The surface this antibody Fv covers is a patch of helices and adjoining loops on Cx9C motif-containing protein 4, a mitochondrial protein from Pezizomycotina. It mixes hydrophobic side chains with polar and charged ones. All structures and shifts in binding described here come from computation, not measurement.

Target sequence: MGISIEEAVKQDPPCHSKACAIQDCIQKNGFDESKCQQQIDALYACCAEFYRLRGRDARSVSCPKPNLLDLKIKQRKEERESGGGSSPKETKKQ

Starting design: VH: QVQLVQSGAEVKKPGASVKVSCKASGYTFKSYLMHWVRQAPGQGLEWMGYINPFKGRTKYNEKFKGKATMTSDTSASTAYMELSSLRSDDTAVYYCARSPVAFRLGIDYWGQGTTVTVSS VL: DIVMTQSPSTLSASVGDRVTITCKASQSVDAYLAWYQQKPGKAPKLLISDADDLESGVPSRFSGSGSGTEFTLTISSLQPDDFATYFCQQSRYYPFTFGQGTKLEIK

Co-folded model of the target and the binder:
């Protein structure tokens, strides 16, 4: 199944398996990303831990850059608090 | 250093097929998607699809389903695209190009392109 | 399919000028937009990802901005090496699509 975030952040590139899980989910669901939110959230959590451990100047090709990641996590939290989101909202890097 | 080296130019007759290769080096081949992009003479860029070399999974632009077949050989770090039933309007430069597996990041390294000319 | 429309199609400018190229999407693509430079006979080169993230090794005179449906690429002080065609590309929805290109001519 999935590996722990602790193990995933040590991969090369960091968080690679979480990115692969999204691709697997998308393929199984007719390339409908809205059905793969759990896998996307797992990548975001891994990437957040990666930046916490290595600093915000670190980079992984599996991860959004820190400002975009922060925005996506915030948007996802708001969706869960409002009873679950179905569609991504428009985003703007701040 | 990352390199994508494509096979040489091809001249084909209508109805034939062609298989373009893209040899990757300087990075972990299975960690990146390999895209194929075409550019007809004097035209813009058109995304054809990608292959994920991990398990060989593909996503095609619907326009090219049945026309293009994308495969890879992980042991040779090489991606392939075969075009079948060639027509004159398949004349174009075909690029392989990589992106990270996850997440809609940019296509960061491109091959030099392979010119395919289809003429009677 | 998402239509990406660039303006202008051709832009003439002098060395030292500030130039701006616009890309408009037919529906929101969030920030999933990249900019590429292509010189004649060469492959495209990634300049900017995520609408405004400059790729490593790209001169700081290049910048991007925008989200949703409208995006800009700006060159703050045009150099002779910047003569090229520029493409935007969205990656939010399949199929990924490119703008038709903007040819930048330096005069």
């Amino acid at each position: 199944m999935g590996i722990s975030i602790e193990e995933a952040v040590k991969q090369d590139p960091p968080c690679h398996s979480k990115a692969c899980a999204i691709q697997d989910c998308i393929q199984k669901n007719g390339f409908d990303e809205s059905k793969c939110q759990q896998q996307i959230d797992a990548l975001y959590a891994c990437c957040a831990e990666f930046y916490r451990l290595r600093g915000r100047d670190a980079r992984s090709v599996s991860c959004p850059k820190p400002n975009l990641l922060d925005l996506k996590i915030k948007q996802r939290k708001e969706e869960r608090e409002s009873g679950g989101g179905s569609s991504p909202k428009e985003t703007k890097k701040q | 250093q990352v390199q994508l080296v494509q096979s040489g130019a091809e001249v084909k007759k209508p109805g034939a097929s062609v298989k373009v290769s893209c040899k990757a080096s300087g990075y972990t081949f299975k960690s990146y998607l390999m895209h194929w992009v075409r550019q007809a003479p004097g035209q813009g860029l058109e995304w054809m699809g990608y292959i994920n070399p991990f398990k060989g999974r593909t996503k095609y632009n619907e326009k090219f389903k049945g026309k293009a077949t994308m495969t890879s050989d992980t042991s040779a770090s090489t991606a392939y695209m075969e075009l079948s039933s060639l027509r004159s309007d398949d004349t174009a430069v075909y690029y392989c190009a990589r992106s990270p597996v996850a997440f809609r990041l940019g296509i960061d390294y491109w091959g030099q392109g392979t010119t395919v000319t289809v003429s009677s | 399919d998402i239509v990406m429309t660039q303006s202008p199609s051709t832009l003439s400018a002098s060395v030292g000028d500030r130039v701006t190229i616009t890309c408009k999407a037919s529906q929101s693509v969030d920030a999933y937009l990249a900019w590429y430079q292509q010189k004649p006979g060469k492959a495209p080169k990634l300049l900017i990802s995520d609408a405004d993230d400059l790729e490593s090794g790209v001169p700081s005179r290049f910048s991007g901005s925008g989200s949703g449906t409208e995006f800009t690429l700006t060159i703050s002080s045009l150099q002779p090496d910047d003569f090229a065609t520029y493409f935007c590309q969205q990656s939010r929805y399949y199929p990924f699509t490119f703008g038709q290109g903007t040819k930048l001519e330096i005069k």

Residues are numbered sequentially along each chain, not by an antibody scheme. Each design is made from the running best, initially the starting design, and compared with it.

## Design 1: heavy-chain 57

What does heavy-chain R57→N, in CDR-H2, do to binding?

Result: Predicted binding is weaker. The arginine forms a salt bridge with target D24 and rests against target Q27. Asparagine is shorter and uncharged, but the variant cannot be placed reliably on the target, so the cause is uncertain.

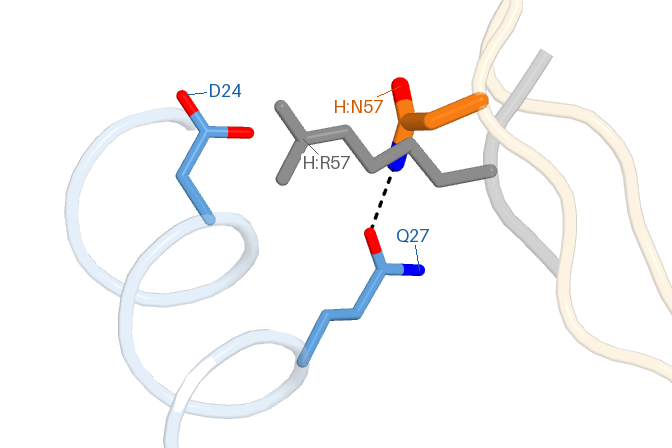
Heavy-chain R57→N beside target D24 and Q27, with the old side chain in gray, the new one in orange and target residues in blue. These views use one predicted model apiece and draw its polar contacts as dashes; the discussion ignores those that don't recur across predictions.

## Design 2: heavy-chain 31, 32 and 59

How do heavy-chain S31→R and Y32→F in CDR-H1 fare together with K59→L in CDR-H2?

Result: The combination weakens predicted binding. Beforehand, heavy-chain S31 grazes target D12, P13 and H16, heavy-chain Y32 meets target V61, and heavy-chain K59 lies against target F31. No dependable arrangement emerges afterward, and no single change can be blamed.

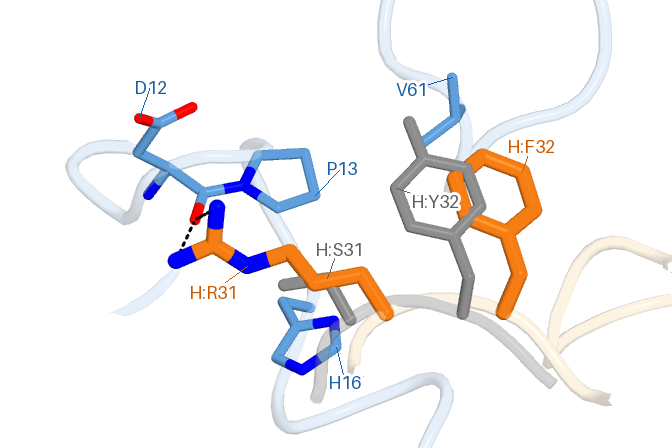
Heavy-chain S31→R and Y32→F near target D12, P13, H16 and V61.

## Design 3: heavy-chain 32, light-chain 52 and 92

What if heavy-chain Y32→Q joins light-chain D52→S in CDR-L2 and R92→S in CDR-L3?

Result: Binding is predicted to be weaker. The changes remove an aromatic ring from beside target V61, an acid paired with target K93 and an arginine that brushes target P88. Any of these might matter, but the new complex is too uncertain to tell.

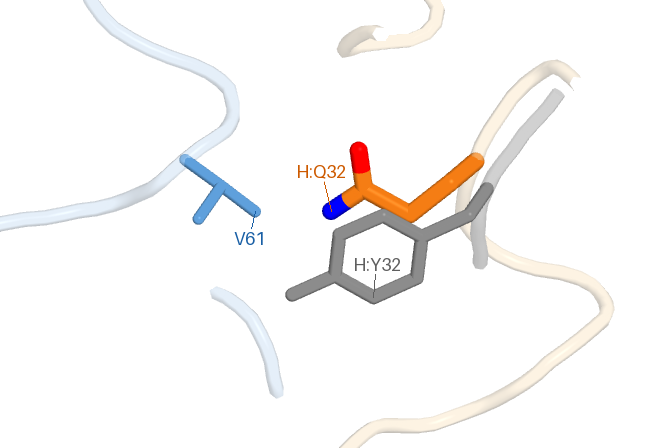
Heavy-chain Y32→Q next to target V61.

## Design 4: light-chain 92

What happens with light-chain R92→M alone?

Result: This design has weaker predicted binding. The arginine only skims target P88, and methionine keeps a long side chain while dropping the charge. With the variant's placement unresolved, that faint contact does not explain the loss.

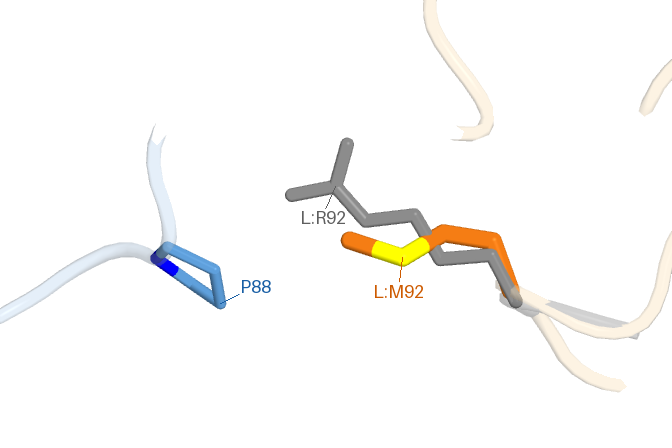
Light-chain R92→M near target P88, with the variant laid onto the earlier design's pose.

## Design 5: heavy-chain 59

How does the interface respond to heavy-chain K59→V?

Result: Predicted binding weakens. Lysine's long, flexible side chain reaches target F31. A valine, branched close to the backbone, may fit that spot poorly, although there is no trustworthy model of its contacts.

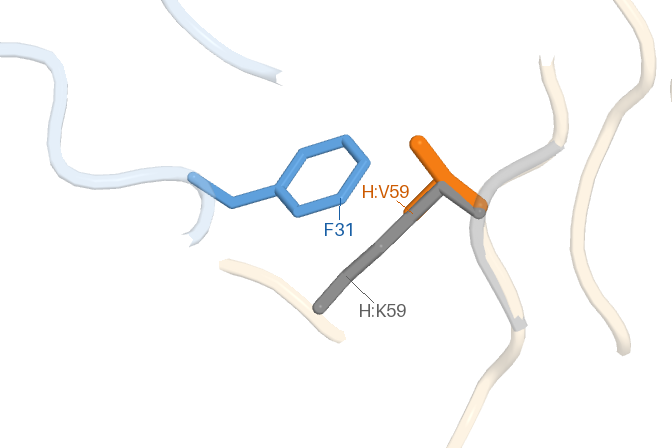
Heavy-chain K59→V beside target F31, with the variant superimposed on the earlier design's pose.

## Design 6: light-chain 92

What comes of light-chain R92→L?

Result: The prediction is weaker binding, with no settled position for the antibody. Leucine, like methionine, replaces a charged residue at the fringe of target P88 with a hydrophobic one. Arginine's charge or polarity may therefore matter in a way its contacts do not show.

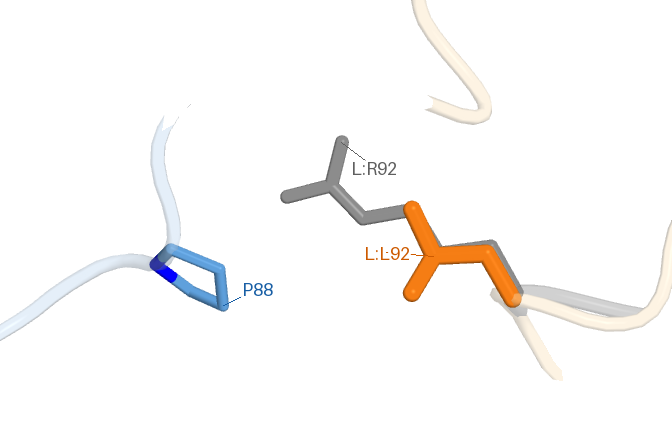
Light-chain R92→L near target P88, with the variant overlaid on the earlier design's pose.

## Design 7: heavy-chain 57

What follows when heavy-chain R57→G removes the side chain altogether?

Result: Predicted binding is stronger, and this becomes the running best. Glycine gives up the salt bridge to target D24 and keeps only a trace of contact with target Q27. The antibody shifts, light-chain D30 lets go of target E90, and light-chain D52 loses its salt bridge to target K93.

These losses do not explain the gain. Since asparagine here weakens predicted binding, removing arginine is not enough. Glycine's small size or backbone freedom may let the loop settle differently.

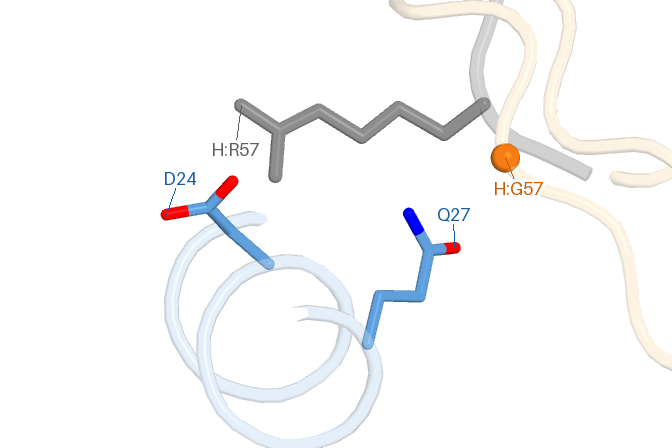
Heavy-chain R57→G with target D24 and Q27.

## Design 8: heavy-chain 100

How does heavy-chain P100→Y, in CDR-H3, compare?

Result: It gives stronger predicted binding and is carried forward. Where proline touches only target V61, tyrosine lies against target P13, H16, A19, V61 and S62 and hydrogen-bonds to H16 and S62, as the antibody shifts again. The large ring probably fills space between the target's helix and loop that proline cannot reach.

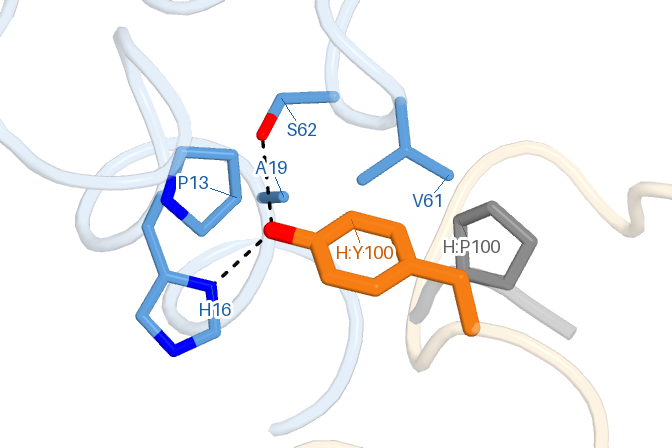
Heavy-chain P100→Y among target P13, H16, A19, V61 and S62.

## Design 9: heavy-chain 31, 33 and 100

What is the effect of heavy-chain S31→D and L33→M in CDR-H1, together with Y100→K?

Result: Predicted binding is much weaker. In the running best, heavy-chain S31 grazes target H16, heavy-chain L33 meets target Q23, and heavy-chain Y100 spans the patch around target H16 and V61. Trading that ring for a flexible, charged lysine is a plausible cost, but the change is not isolated and the new contacts are unresolved.

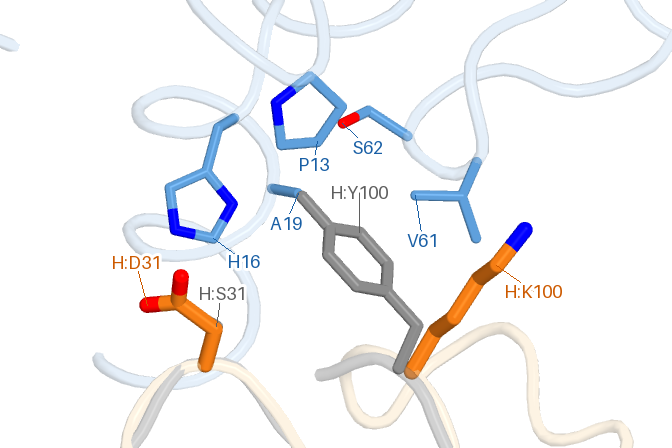
Heavy-chain Y100→K and S31→D near target P13, H16, A19, V61 and S62, with the variant laid onto the earlier design's pose.

## Design 10: heavy-chain 103, light-chain 53 and 94

Where do heavy-chain F103→E in CDR-H3, light-chain D53→I in CDR-L2 and light-chain Y94→N in CDR-L3 lead?

Result: They lead to far weaker predicted binding. Before the changes, heavy-chain F103 nestles against target L43, Y44, S62 and P64, light-chain D53 against target K65, and light-chain Y94 against target F31. Putting polar groups on largely hydrophobic surfaces and removing an acid beside a lysine could each hurt, but no reliable structure is available to check.

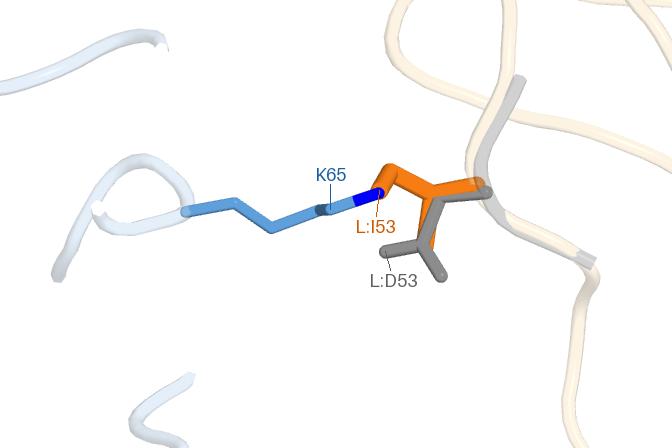
Light-chain D53→I beside target K65, with the variant superimposed on the earlier design's pose.

## Design 11: heavy-chain 52, 100 and 105

What about heavy-chain N52→Y in CDR-H2, with Y100→F and L105→R in CDR-H3?

Result: Binding is predicted to be stronger, and all three changes enter the running best. Heavy-chain Y52 loses asparagine's hydrogen bond to target Q27 but lies across target Q23 and Q27. Heavy-chain F100 covers the same patch as tyrosine without its hydrogen bonds, and heavy-chain R105 keeps leucine's contact with target V61.

As the antibody moves, heavy-chain A102 gains contact with target I22 and a backbone hydrogen bond to target Q23, while light-chain A31 reaches target L68. The overall fit may be closer, but no one change can take the credit.

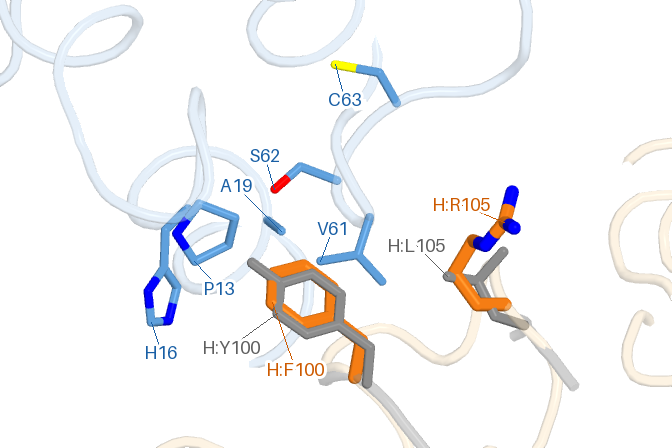
Heavy-chain Y100→F and L105→R with target P13, H16, A19, V61, S62 and C63.

## Design 12: heavy-chain 52

What happens when heavy-chain Y52→F removes the ring's hydroxyl?

Result: Predicted binding becomes weaker. The ring keeps target Q23 but leaves Q27 for C20 and D24. In the shifted complex, heavy-chain K55 approaches the like-charged target K28, light-chain D30 loses its salt bridge to target K72, and light-chain A31 and D50 part from target L68. Light-chain D53 does gain a salt bridge to target K65. The hydroxyl may help orient the ring on this polar surface.

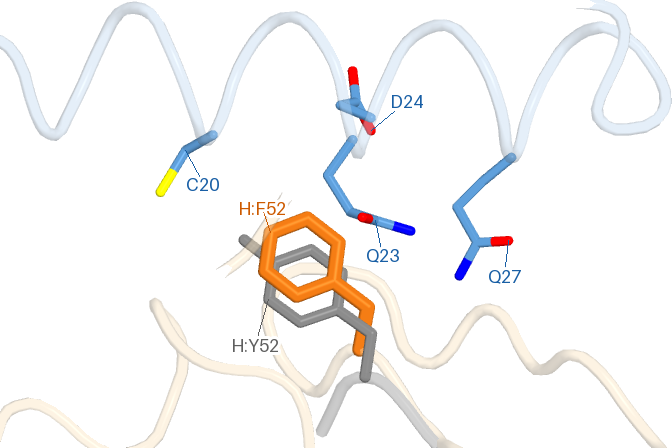
Heavy-chain Y52→F near target C20, Q23, D24 and Q27.

## Design 13: heavy-chain 105

How does heavy-chain R105→N fare?

Result: Much weaker binding is predicted. Asparagine hardly reaches target V61, on which the arginine rests, and light-chain A31 loses target L68. A new hydrogen bond from light-chain Y32 to target K72 and a salt bridge from light-chain D53 to target K65 do not compensate. Leucine also reaches target V61, so length may matter here, while the role of charge remains open.

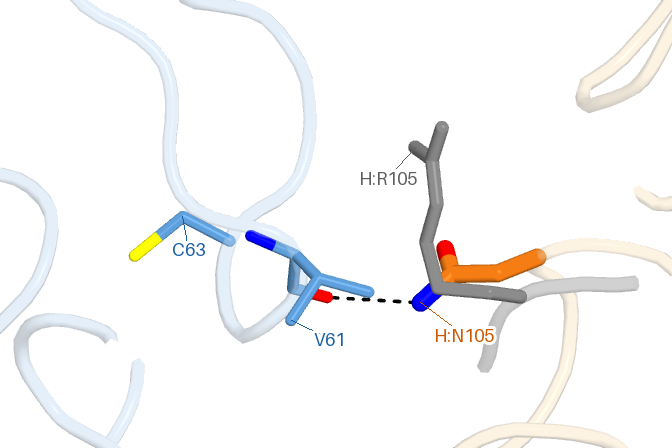
Heavy-chain R105→N beside target V61 and C63.

## Design 14: heavy-chain 50

What does heavy-chain Y50→W, in CDR-H2, bring?

Result: Predicted binding is far weaker. Tryptophan keeps tyrosine's contact with target F31 but not its hydrogen bond to target Q23. The antibody shifts, bringing heavy-chain F103 against target L43 and Y44 and pairing light-chain D53 with target R59. The lost bond or the added bulk appears to outweigh those gains.

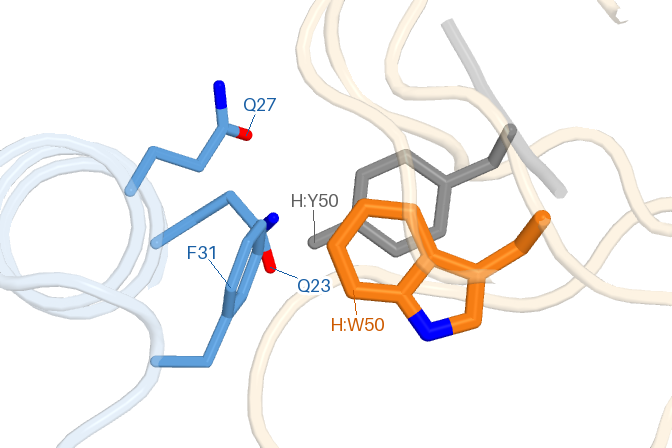
Heavy-chain Y50→W with target Q23, Q27 and F31.

## Design 15: light-chain 50

How does light-chain D50→G, in CDR-L2, affect binding?

Result: The change weakens predicted binding. Aspartate leans on target L68, whereas glycine makes no lasting contact with the target. Because leucine is uncharged, the cost probably lies in lost packing or a looser loop.

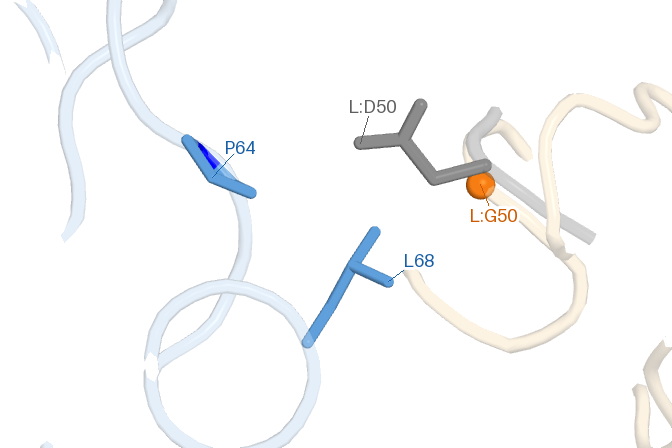
Light-chain D50→G near target P64 and L68.

## Design 16: light-chain 53

What is the outcome of light-chain D53→Q?

Result: Binding is predicted to be much weaker. Both side chains sit against target K65, and the contact that disappears is between light-chain A31 and target L68. The contacts alone hardly explain so large a drop, though a negative charge may be valuable near this lysine even without a steady salt bridge.

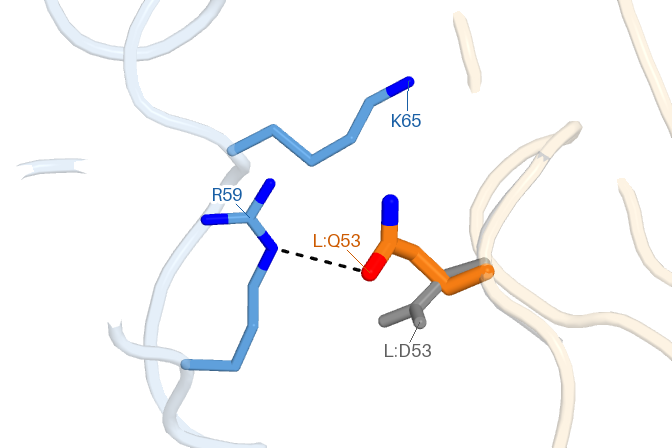
Light-chain D53→Q near target R59 and K65, with the old binder laid onto the new pose.

## Design 17: heavy-chain 59

What happens with heavy-chain K59→A?

Result: Predicted binding is essentially unchanged, and the running best keeps its lysine. Alanine still touches target F31, although heavy-chain Y50 loses that contact and heavy-chain Y52 loses target Q27. Lysine's length and charge seem dispensable here. The earlier valine result may reflect its branching or the different design it is placed in.

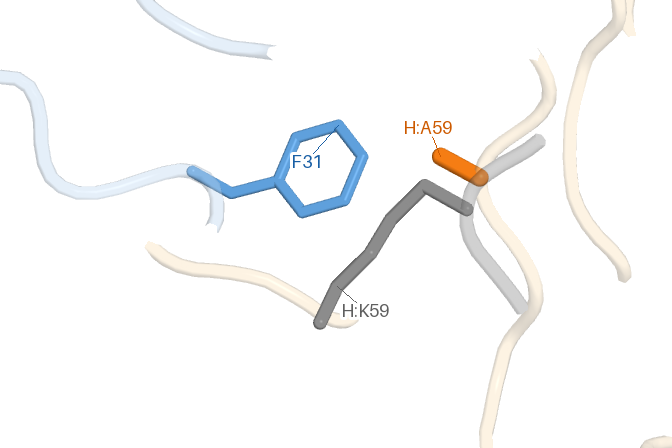
Heavy-chain K59→A beside target F31.

## Which design comes out on top?

Design 11 is the overall best, with far stronger predicted binding than the starting design and a confidently modelled interface. It differs from the start by heavy-chain N52→Y, R57→G, P100→F and L105→R.

Final design: VH: QVQLVQSGAEVKKPGASVKVSCKASGYTFKSYLMHWVRQAPGQGLEWMGYIYPFKGGTKYNEKFKGKATMTSDTSASTAYMELSSLRSDDTAVYYCARSFVAFRRGIDYWGQGTTVTVSS VL: DIVMTQSPSTLSASVGDRVTITCKASQSVDAYLAWYQQKPGKAPKLLISDADDLESGVPSRFSGSGSGTEFTLTISSLQPDDFATYFCQQSRYYPFTFGQGTKLEIK

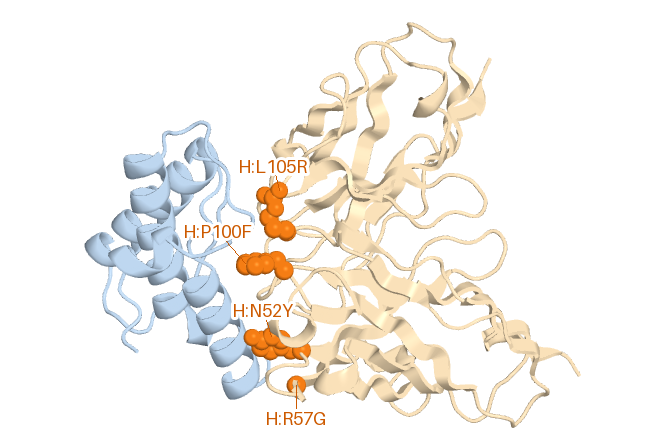
The whole final complex, with the target in pale blue, the binder in pale orange and the side chains that differ from the start as orange spheres.

## What does this target want from a binder?

In CDR-H3, the predictions favor an aromatic ring at heavy-chain 100, covering target P13, H16, A19, V61 and S62, and a side chain at heavy-chain 105 long enough to reach target V61. Between them, heavy-chain V101 and A102 lie along the helix around target Q23, and heavy-chain R104 pairs with target E33, though these residues are never varied.

In CDR-H2, they favor tyrosine at heavy-chain 50, hydrogen-bonded to target Q23, tyrosine at heavy-chain 52 across target Q23 and Q27, and glycine at heavy-chain 57. Target F31 is met by heavy-chain Y50, light-chain Y94 and heavy-chain 59, where lysine and alanine serve about equally.

On the light chain, they favor keeping aspartate at 50, against target L68, and at 53, beside target K65. Light-chain D30 and D52 complete an acidic surface by pairing with target K72 and K65, respectively.

The predictions argue against tryptophan at heavy-chain 50, phenylalanine at heavy-chain 52, asparagine at heavy-chain 105, glycine at light-chain 50 and glutamine at light-chain 53. In the starting design, they also disfavor asparagine at heavy-chain 57, valine at heavy-chain 59, and methionine or leucine in place of light-chain R92.